The target is a HigA family addiction module antitoxin from Aminobacterium sp. MB27-C1.

Target sequence: MSNRKEKNMCKIEYDNILAFHPGFYLKELIEDMEITQDEFAKRLDISSKHLSEILSGKASVHEDVAMKLATVLGTSAGLWLNLQAKYNEKCEVIRSDRAELTSPQI

Starting binder, a 113-residue nanobody: DVQLQASGGGSVQAGGSLRLSCVASQNIITYSILGWYRQVPGSQRERVALILDNLILYAGSVEGRFTISRDNAKNSIYLQMNNLKPEDSAVYYCRAMFGGSYWGQGTQVTVSS

The two are predicted to dock like this:
């Protein structure tokens, strides 16, 4: 049984804004494939720790991992890079909105 | 509890078309990973098409012939199947994933030579 106590950053919700990290989609796909995360990491040729960080939203998907995902899953690498960019963009909107709410207004 | 109701299956000649529909009992389609799967008795379930946010994946065997879509206002997902082949014969299942997995009961598609 896992003793993992990680904050999950794969889905962030603030007001009417939702941000989904590529790890959210990958976690669902791994469950669909009925394999362990360790086995998926092996197929990707990355460490289980690195995959765990992606699946929890703590690590970004960059070009090297995106190309490995494309190979293993039969997708384009661009799909994963676009999902990461969309997540980053929405997180920045959420961060800016929170900063606006805490700033004095004249 | 969320339920998915799939429909639109039937019998058709090769080269024909069918449109499958799947209606969710609650408004979950907007935020879910959505898909269509198929299974022939005695075989593993095969992923046919997925919607991840606004991006779409197809199995190579159906790409160019099948189109997955959704209508958030009607809580529905669709699979338009064109140029059907005998090897497309299967029970088709819709699926919605959002922190869990919900399956439709399936609808039979039979394609004759």
């Amino acid at each position: 049984m896992s003793n993992r106590k990680e904050k999950n950053m794969c889905k962030i919700e603030y007001d009417n804004i939702l941000a989904f990290h590529p790890g959210f989609y990958l976690k669902e796909l791994i469950e669909d494939m009925e394999i362990t995360q360790d086995e998926f990491a092996k197929r990707l040729d990355i460490s289980s720790k690195h995959l765990s960080e992606i699946l929890s939203g703590k690590a970004s998907v960059h070009e090297d991992v995106a190309m490995k995902l494309a190979t293993v899953l039969g997708t384009s690498a661009g799909l994963w890079l676009n999902l990461q960019a969309k997540y980053n963009e929405k997180c920045e909107v959420i961060r800016s909105d929170r900063a606006e709410l805490t700033s004095p207004q004249i | 509890d969320v339920q998915l109701q799939a429909s639109g299956g039937g019998s058709v000649q090769a080269g024909g078309s069918l449109r499958l529909s799947c209606v969710a009992s609650q408004n979950i389609i907007t935020y879910s990973i959505l898909g269509w799967y198929r299974q022939v008795p005695g075989s593993q379930r095969e992923r046919v098409a997925l919607i991840l946010d606004n991006l779409i994946l197809y199995a190579g065997s159906v790409e160019g012939r099948f189109t997955i879509s959704r209508d958030n206002a009607k809580n529905s997902i669709y699979l338009q199947m064109n140029n059907l082949k005998p090897e497309d014969s299967a029970v088709y299942y819709c699926r919605a994933m959002f922190g869990g997995s919900y399956w439709g009961q399936g609808t039979q598609v039979t394609v004759s030579s």

The target site combines a largely hydrophobic patch (L18, F20, F24, Y25, L29, L79, L83) with acidic residues (E13, E28, E31, D32, E34) and the lysines K11 and K86. Numbering is sequential along each chain and follows no antibody scheme.

All structures and binding outcomes here are computed predictions, not measurements. Each mutant is built from and compared with the reference, the best design so far. Edits are always on the binder.

## Mutant 1

Problem: The starting nanobody has no reliable pose, so its contacts are unknown. Does Y31→F/L57→V/G100→R do anything to predicted binding at all?

Solution: Not really, it's neutral. With one edit in each CDR loop, the pose remains uncertain.

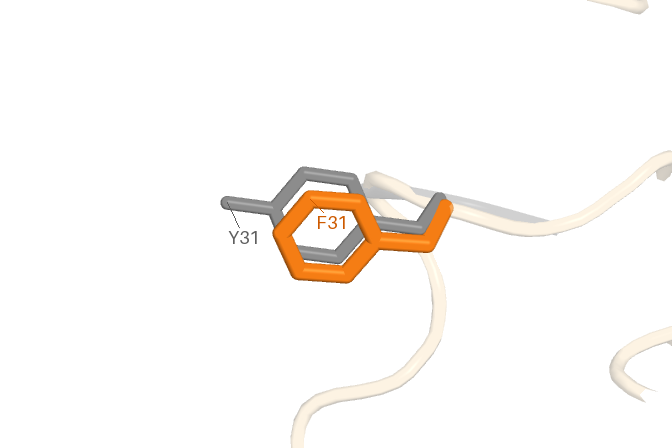
Y31→F, with the old side chain gray and the new orange; target residues, blue in other close-ups, are too distant to draw. Dashes in these pictures mark polar contacts in a single prediction; the text goes by what most predictions agree on, which may be fewer bonds.

## Mutant 2

Problem: Is L52→D/D53→Y, in CDR2, predicted to strengthen or weaken binding?

Solution: Predicted to weaken it. The negative charge moves one position and an aromatic ring arrives, but no dependable contacts explain the loss.

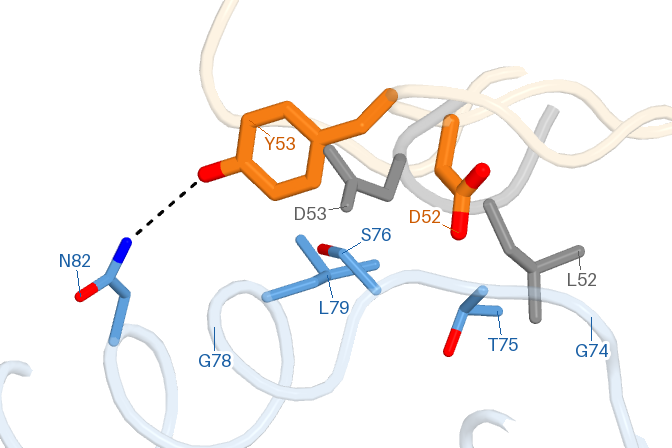
L52→D/D53→Y near target T75, S76, L79 and N82.

## Mutant 3

Problem: What is the expected binding outcome of I33→A/N54→R?

Solution: Probably unchanged binding. Trimming a CDR1 side chain while adding positive charge to CDR2 leaves the pose unresolved.

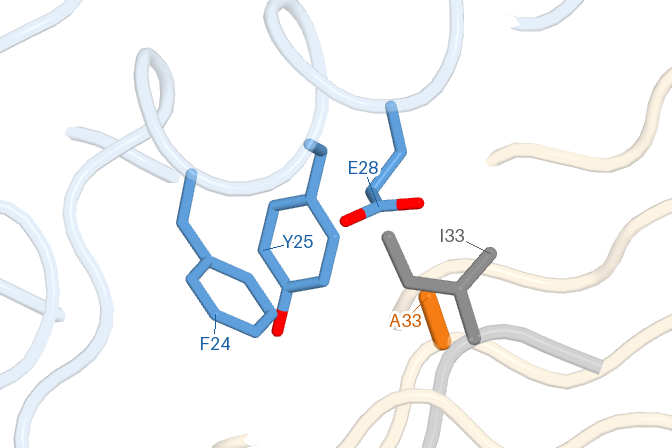
I33→A beside target F24, Y25 and E28.

## Mutant 4

Problem: Is F98→E/G100→Y, in CDR3, a gain, a loss or neutral for predicted binding?

Solution: Neutral. There is still no trustworthy pose to interpret.

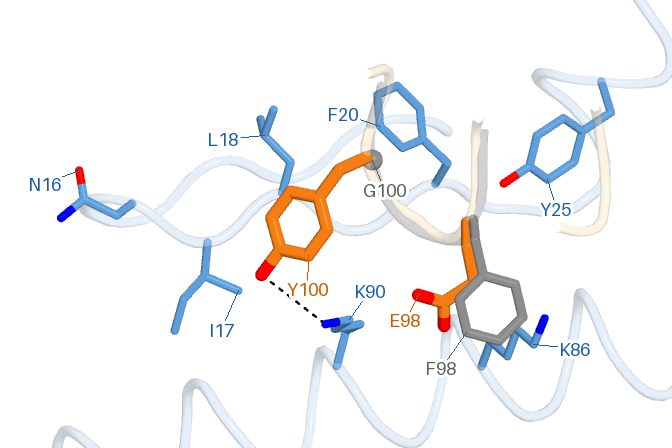
F98→E/G100→Y with target L18, F20, Y25 and K86.

## Mutant 5

Problem: What's the likely effect of T30→R/I33→A, both in CDR1?

Solution: A predicted loss in binding, with no settled pose to suggest why. The starting design remains the reference.

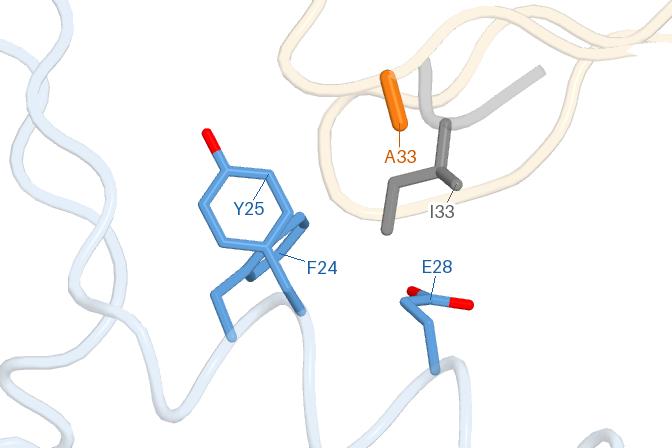
I33→A near target F24, Y25 and E28.

## Mutant 6

Problem: Does N54→D/F98→G, spanning CDR2 and CDR3, change predicted binding at all?

Solution: Yes, it strengthens it, and this becomes the reference. A credible pose appears: binder D54 forms a salt bridge with target K86, while G98 grazes target F24 and E28. Charge pairing may anchor CDR2, and losing the ring may let CDR3 fit, but neither edit is tested alone.

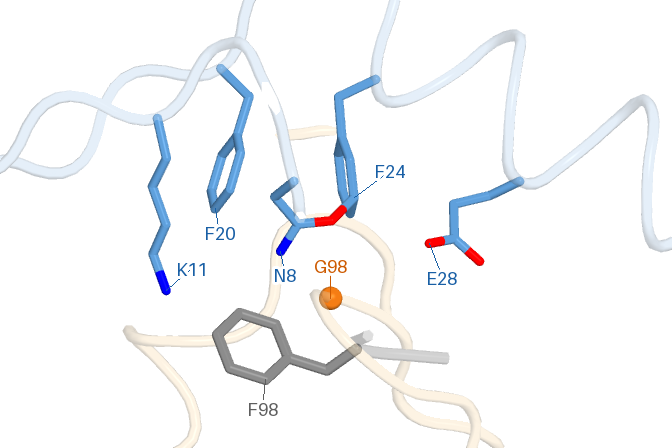
F98→G with target K11, F20, F24 and E28.

## Mutant 7

Problem: In CDR3, R95 forms a salt bridge with target D32, and M97 rests against target E28. Is R95→E/M97→H predicted to strengthen or weaken binding?

Solution: Predicted to weaken it. The pose becomes uncertain again, plausibly because glutamate at 95 turns attraction to the target's acidic helix into repulsion.

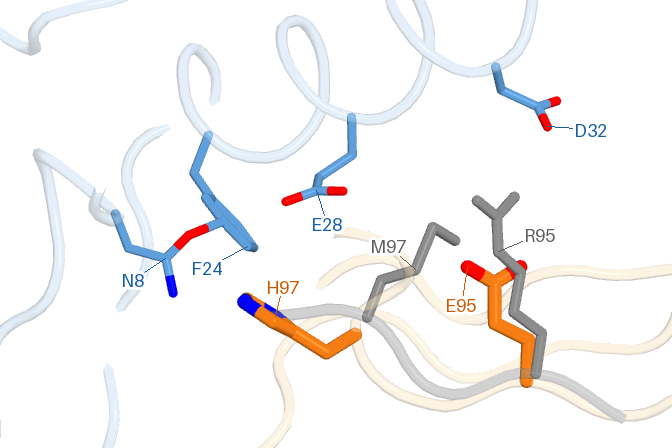
R95→E/M97→H overlaid on the reference pose, with target F24, E28 and D32.

## Mutant 8

Problem: Binder T30 touches target L18, and L55 lies against target L79, N82 and L83. What is the expected outcome of T30→F/L55→I?

Solution: Probably diminished binding. F30 reaches no new partner, and I55 keeps only target L79. The bulkier ring seems to add little, while the β-branched isoleucine may fit less well.

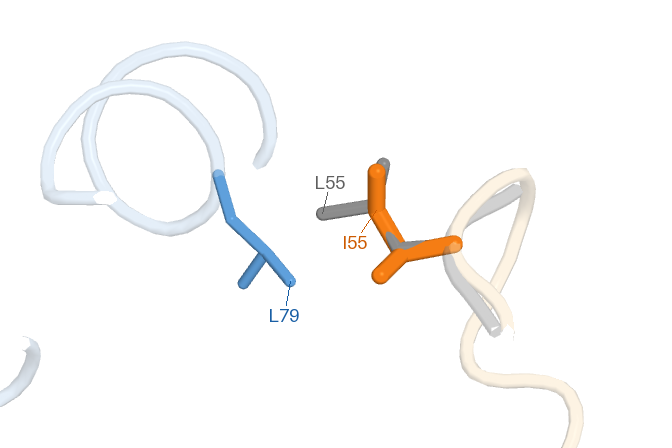
L55→I beside target L79.

## Mutant 9

Problem: Binder S32 contacts target F20, F24 and Y25; I33 meets target Y25 and E28; G99 skims target F24 and E28. Is S32→H/I33→M/G99→H a predicted gain, loss or neutral change?

Solution: Loss. H32 retains only target F20, M33 keeps both partners, and H99 brushes target K11. Histidine may be too large to sit among the target's aromatic rings at position 32.

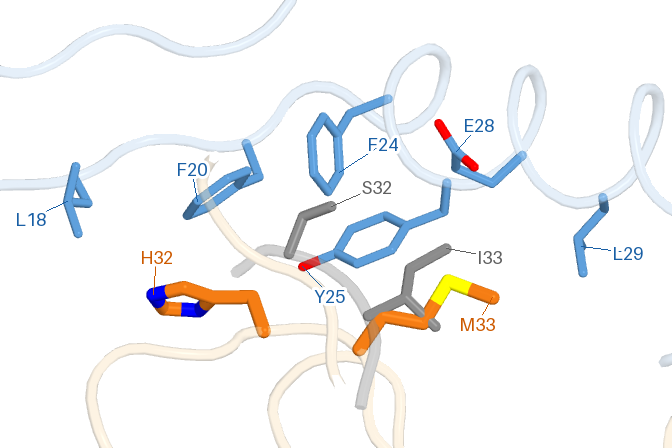
S32→H/I33→M among target F20, F24, Y25 and E28.

## Mutant 10

Problem: Binder I33 sits against target Y25 and E28, and D53 pairs with target K90. What's the likely effect of I33→E/D53→L?

Solution: A large predicted loss in binding, with no reliable pose left. The edits put an acid next to target E28 and remove one from target K90, so both could hurt.

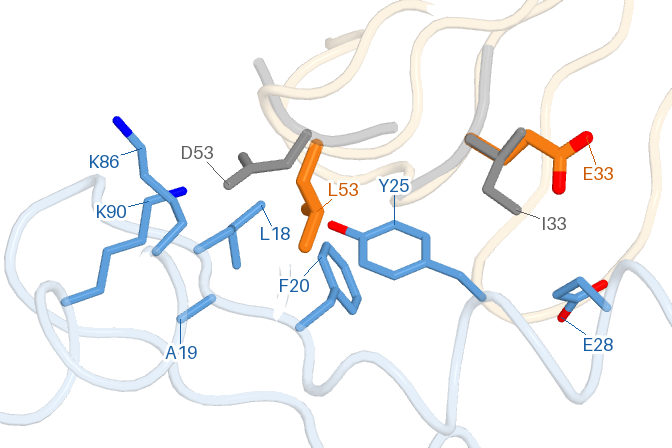
I33→E/D53→L overlaid on the reference pose, with target Y25, E28, K86 and K90.

## Mutant 11

Problem: Binder S32 touches target F20, F24 and Y25, and L55 covers target L79, N82 and L83. Does S32→A/L55→S do anything to predicted binding?

Solution: Yes, it strengthens it greatly, and both edits enter the reference. The pose shifts: A32 has no consistent contact, S55 touches only target L79, and I33 leaves target E28. Binder Y31 now lies against target F20 and F24 and makes a backbone hydrogen bond to target Y25. The smaller side chains may let the nanobody settle differently, though their separate contributions are unknown.

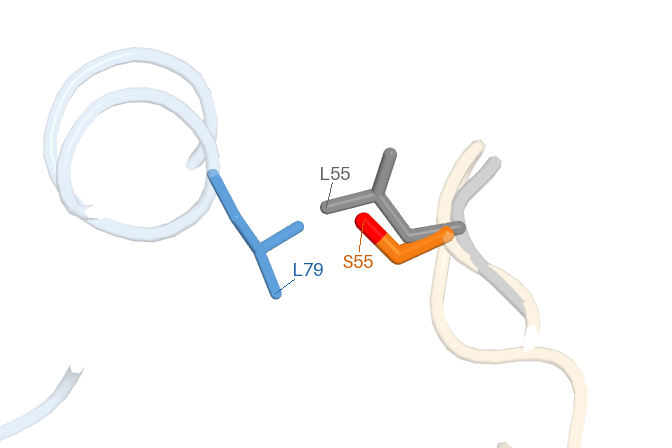
L55→S next to target L79.

## Mutant 12

Problem: Binder Y31 engages target F20, F24 and Y25, while D53 now touches target L83 and pairs with target K86. Is Y31→R/D53→P predicted to strengthen or weaken binding?

Solution: Predicted to weaken it sharply. No dependable pose survives. Losing aromatic packing and a salt bridge together is a likely cause, and proline may also distort CDR2.

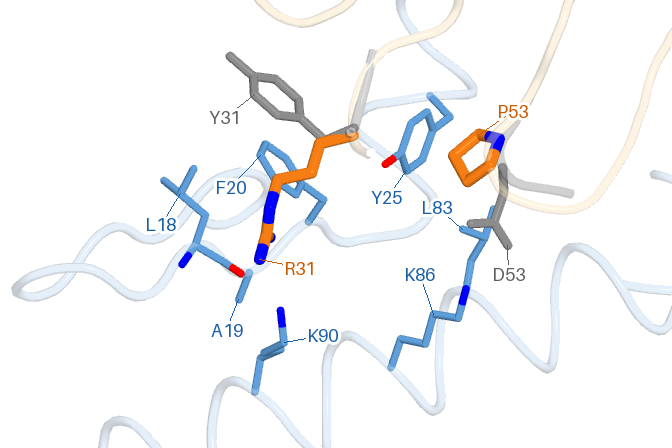
Y31→R/D53→P overlaid on the reference pose, with target F20, Y25, L83 and K86.

## Mutant 13

Problem: Binder R95 pairs with target D32, and G99 makes a backbone hydrogen bond to target E28. What is the expected outcome of R95→Y/G99→Q?

Solution: Probably much diminished binding. Y95 hydrogen-bonds to target E28, Q99 only grazes target K11 and E13, and a shifted pose takes binder Y31 off the aromatic patch. As in mutant 7, losing the positive charge at 95 may matter.

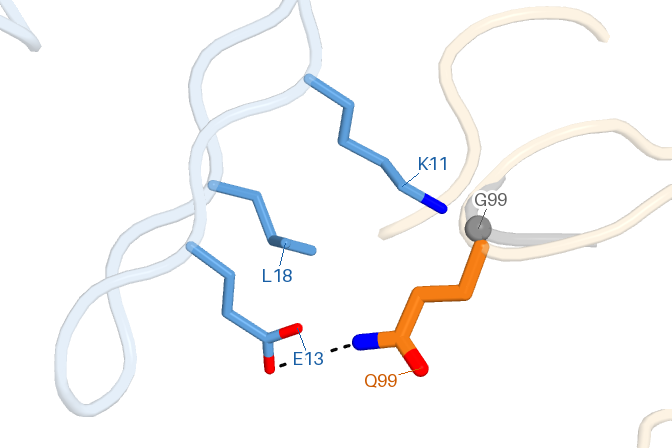
G99→Q near target K11, E13 and L18.

## Mutant 14

Problem: Binder D53 contacts target L83 and K86, and G100 lightly touches target E28. Is D53→S/G100→D a gain, a loss or neutral for predicted binding?

Solution: Loss. S53 keeps target L83 but loses the salt bridge to target K86, and D100 finds no stable partner. The missing charge pair probably contributes, as may an extra acid near target E28.

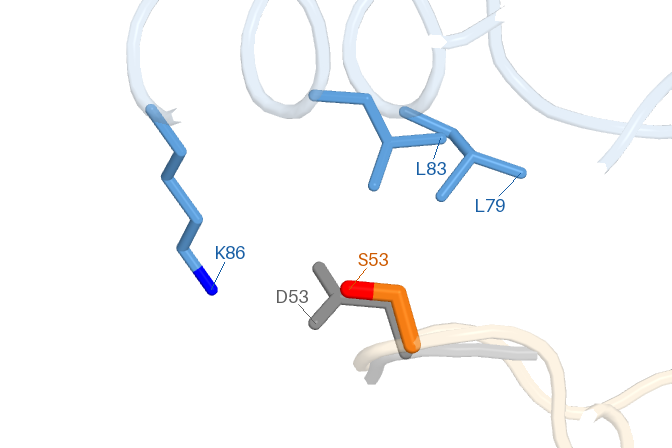
D53→S with target L79, L83 and K86.

## Mutant 15

Problem: Binder L52 nestles among target Y25, L29 and L79, while G100 skims target E28. What's the likely effect of L52→F/G100→W?

Solution: A predicted loss in binding. F52 loses target L29 and W100 hardly engages target E28, although binder I33 regains that residue. Leucine may match this hydrophobic spot better than a flat ring.

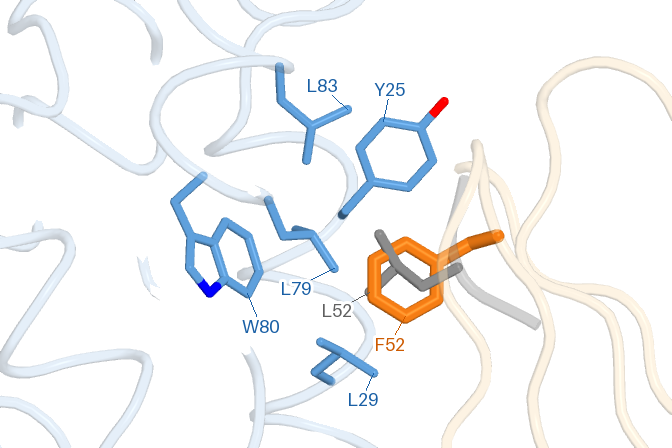
L52→F among target Y25, L29, L79, W80 and L83.

## Mutant 16

Problem: Binder A32 has no lasting contact, and I33 rests on target Y25 and L29. Does A32→S/I33→L affect predicted binding at all?

Solution: Yes, it weakens it greatly. In a shifted pose, S32 touches target F20 and F24, L33 only brushes target E28, and binder Y31 loses its contacts. New contacts from binder R47, D53 and D54 do not compensate. CDR1 appears sensitive even to conservative edits.

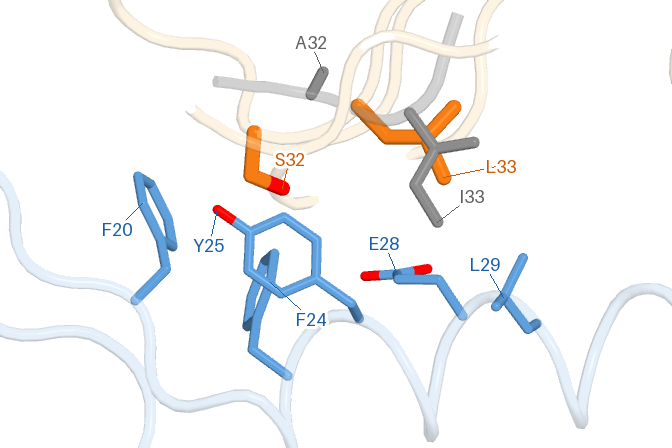
A32→S/I33→L beside target F20, F24, Y25, E28 and L29.

## Mutant 17

Problem: Binder T30 has no consistent partner, S55 touches target L79, and M97 lies against target E28. Is T30→R/S55→L/M97→K predicted to strengthen or weaken binding?

Solution: Predicted to weaken it greatly. Yet R30 gains a salt bridge to target E13 and contacts with target K11 and L18, and L55 touches target T75 and L79. K97 meets target E28 without a salt bridge, and the pose shifts, with binder A32 replacing Y31 on the aromatic patch. The contacts do not readily explain so large a loss.

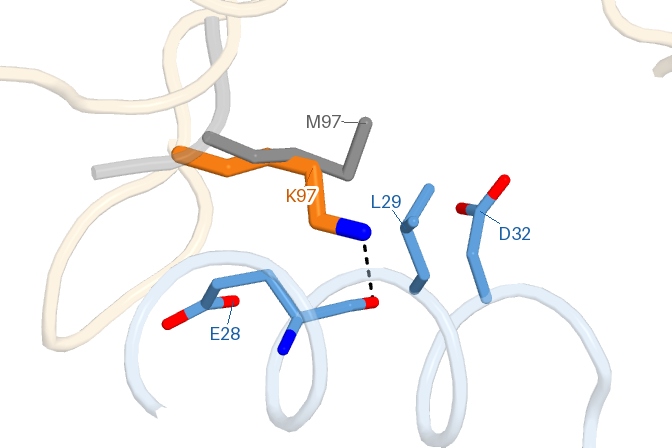
M97→K near target E28, L29 and D32.

## Mutant 18

Problem: Binder T30 lacks a stable partner, while M97 leans on target E28 and G99 makes a backbone hydrogen bond to it. What is the expected outcome of T30→R/M97→K/G99→L?

Solution: Probably improved binding, and this becomes the reference. R30 pairs with target E13 and touches target L18. K97 lies on target F24 and forms a salt bridge with target E28. L99 contacts target E13 and L18, with a backbone hydrogen bond to target K11. The pose shifts, and binder A32 again takes over from Y31.

Mutant 17 shares two of these edits, so the difference lies in keeping S55, adding L99, or both. Leucine may hold CDR3 where K97 can pair its charge.

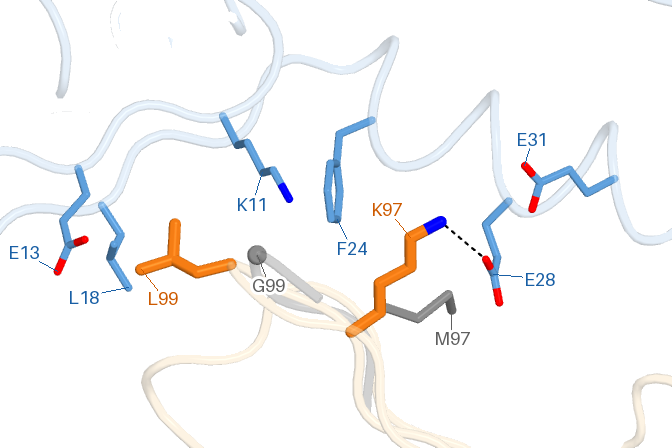
M97→K/G99→L with target K11, E13, L18, F24 and E28.

## The final design

Mutant 18 is the best overall, with far better predicted binding than the start and a confidently modelled interface. It carries T30→R/S32→A/N54→D/L55→S/M97→K/F98→G/G99→L.

Final sequence: DVQLQASGGGSVQAGGSLRLSCVASQNIIRYAILGWYRQVPGSQRERVALILDDSILYAGSVEGRFTISRDNAKNSIYLQMNNLKPEDSAVYYCRAKGLGSYWGQGTQVTVSS

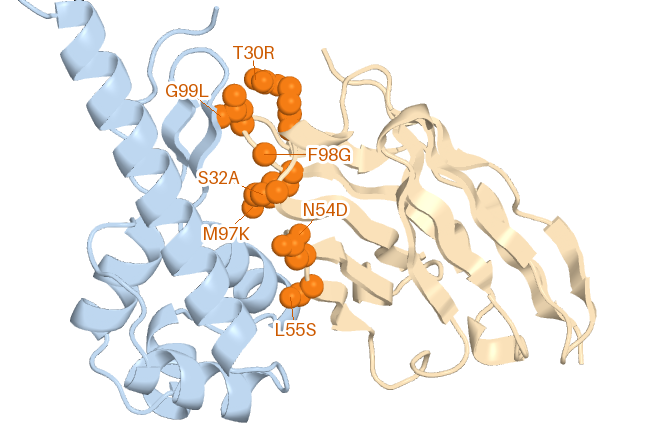
The final complex, with the target pale blue, the binder pale orange and side chains that differ from the start as orange spheres.

## What this target wants

Because edits come in groups, preferences at single positions are inferences. The predictions favor matched charges around a hydrophobic center. Binder R30 faces target E13, R95 and K97 face target E28, and D53 and D54 face target K86. The framework also takes part: R47 pairs with target D32, Y37 hydrogen-bonds to target E28 and D32, and Q44 to target E34.

In the center, they favor a small A32 and a branched I33 against the target's aromatic rings, with leucines at binder 52, 57 and 99 covering target Y25, L29 and L18 respectively. Small side chains at binder 55 and 98 accompany gains.

They disfavor acids at binder 33 or 95, removing the charge at 53 or 95, bulky rings at 32 or 52, and restoring leucine at 55. Extra contacts alone do not ensure better predicted binding, since even small edits can reposition the whole nanobody.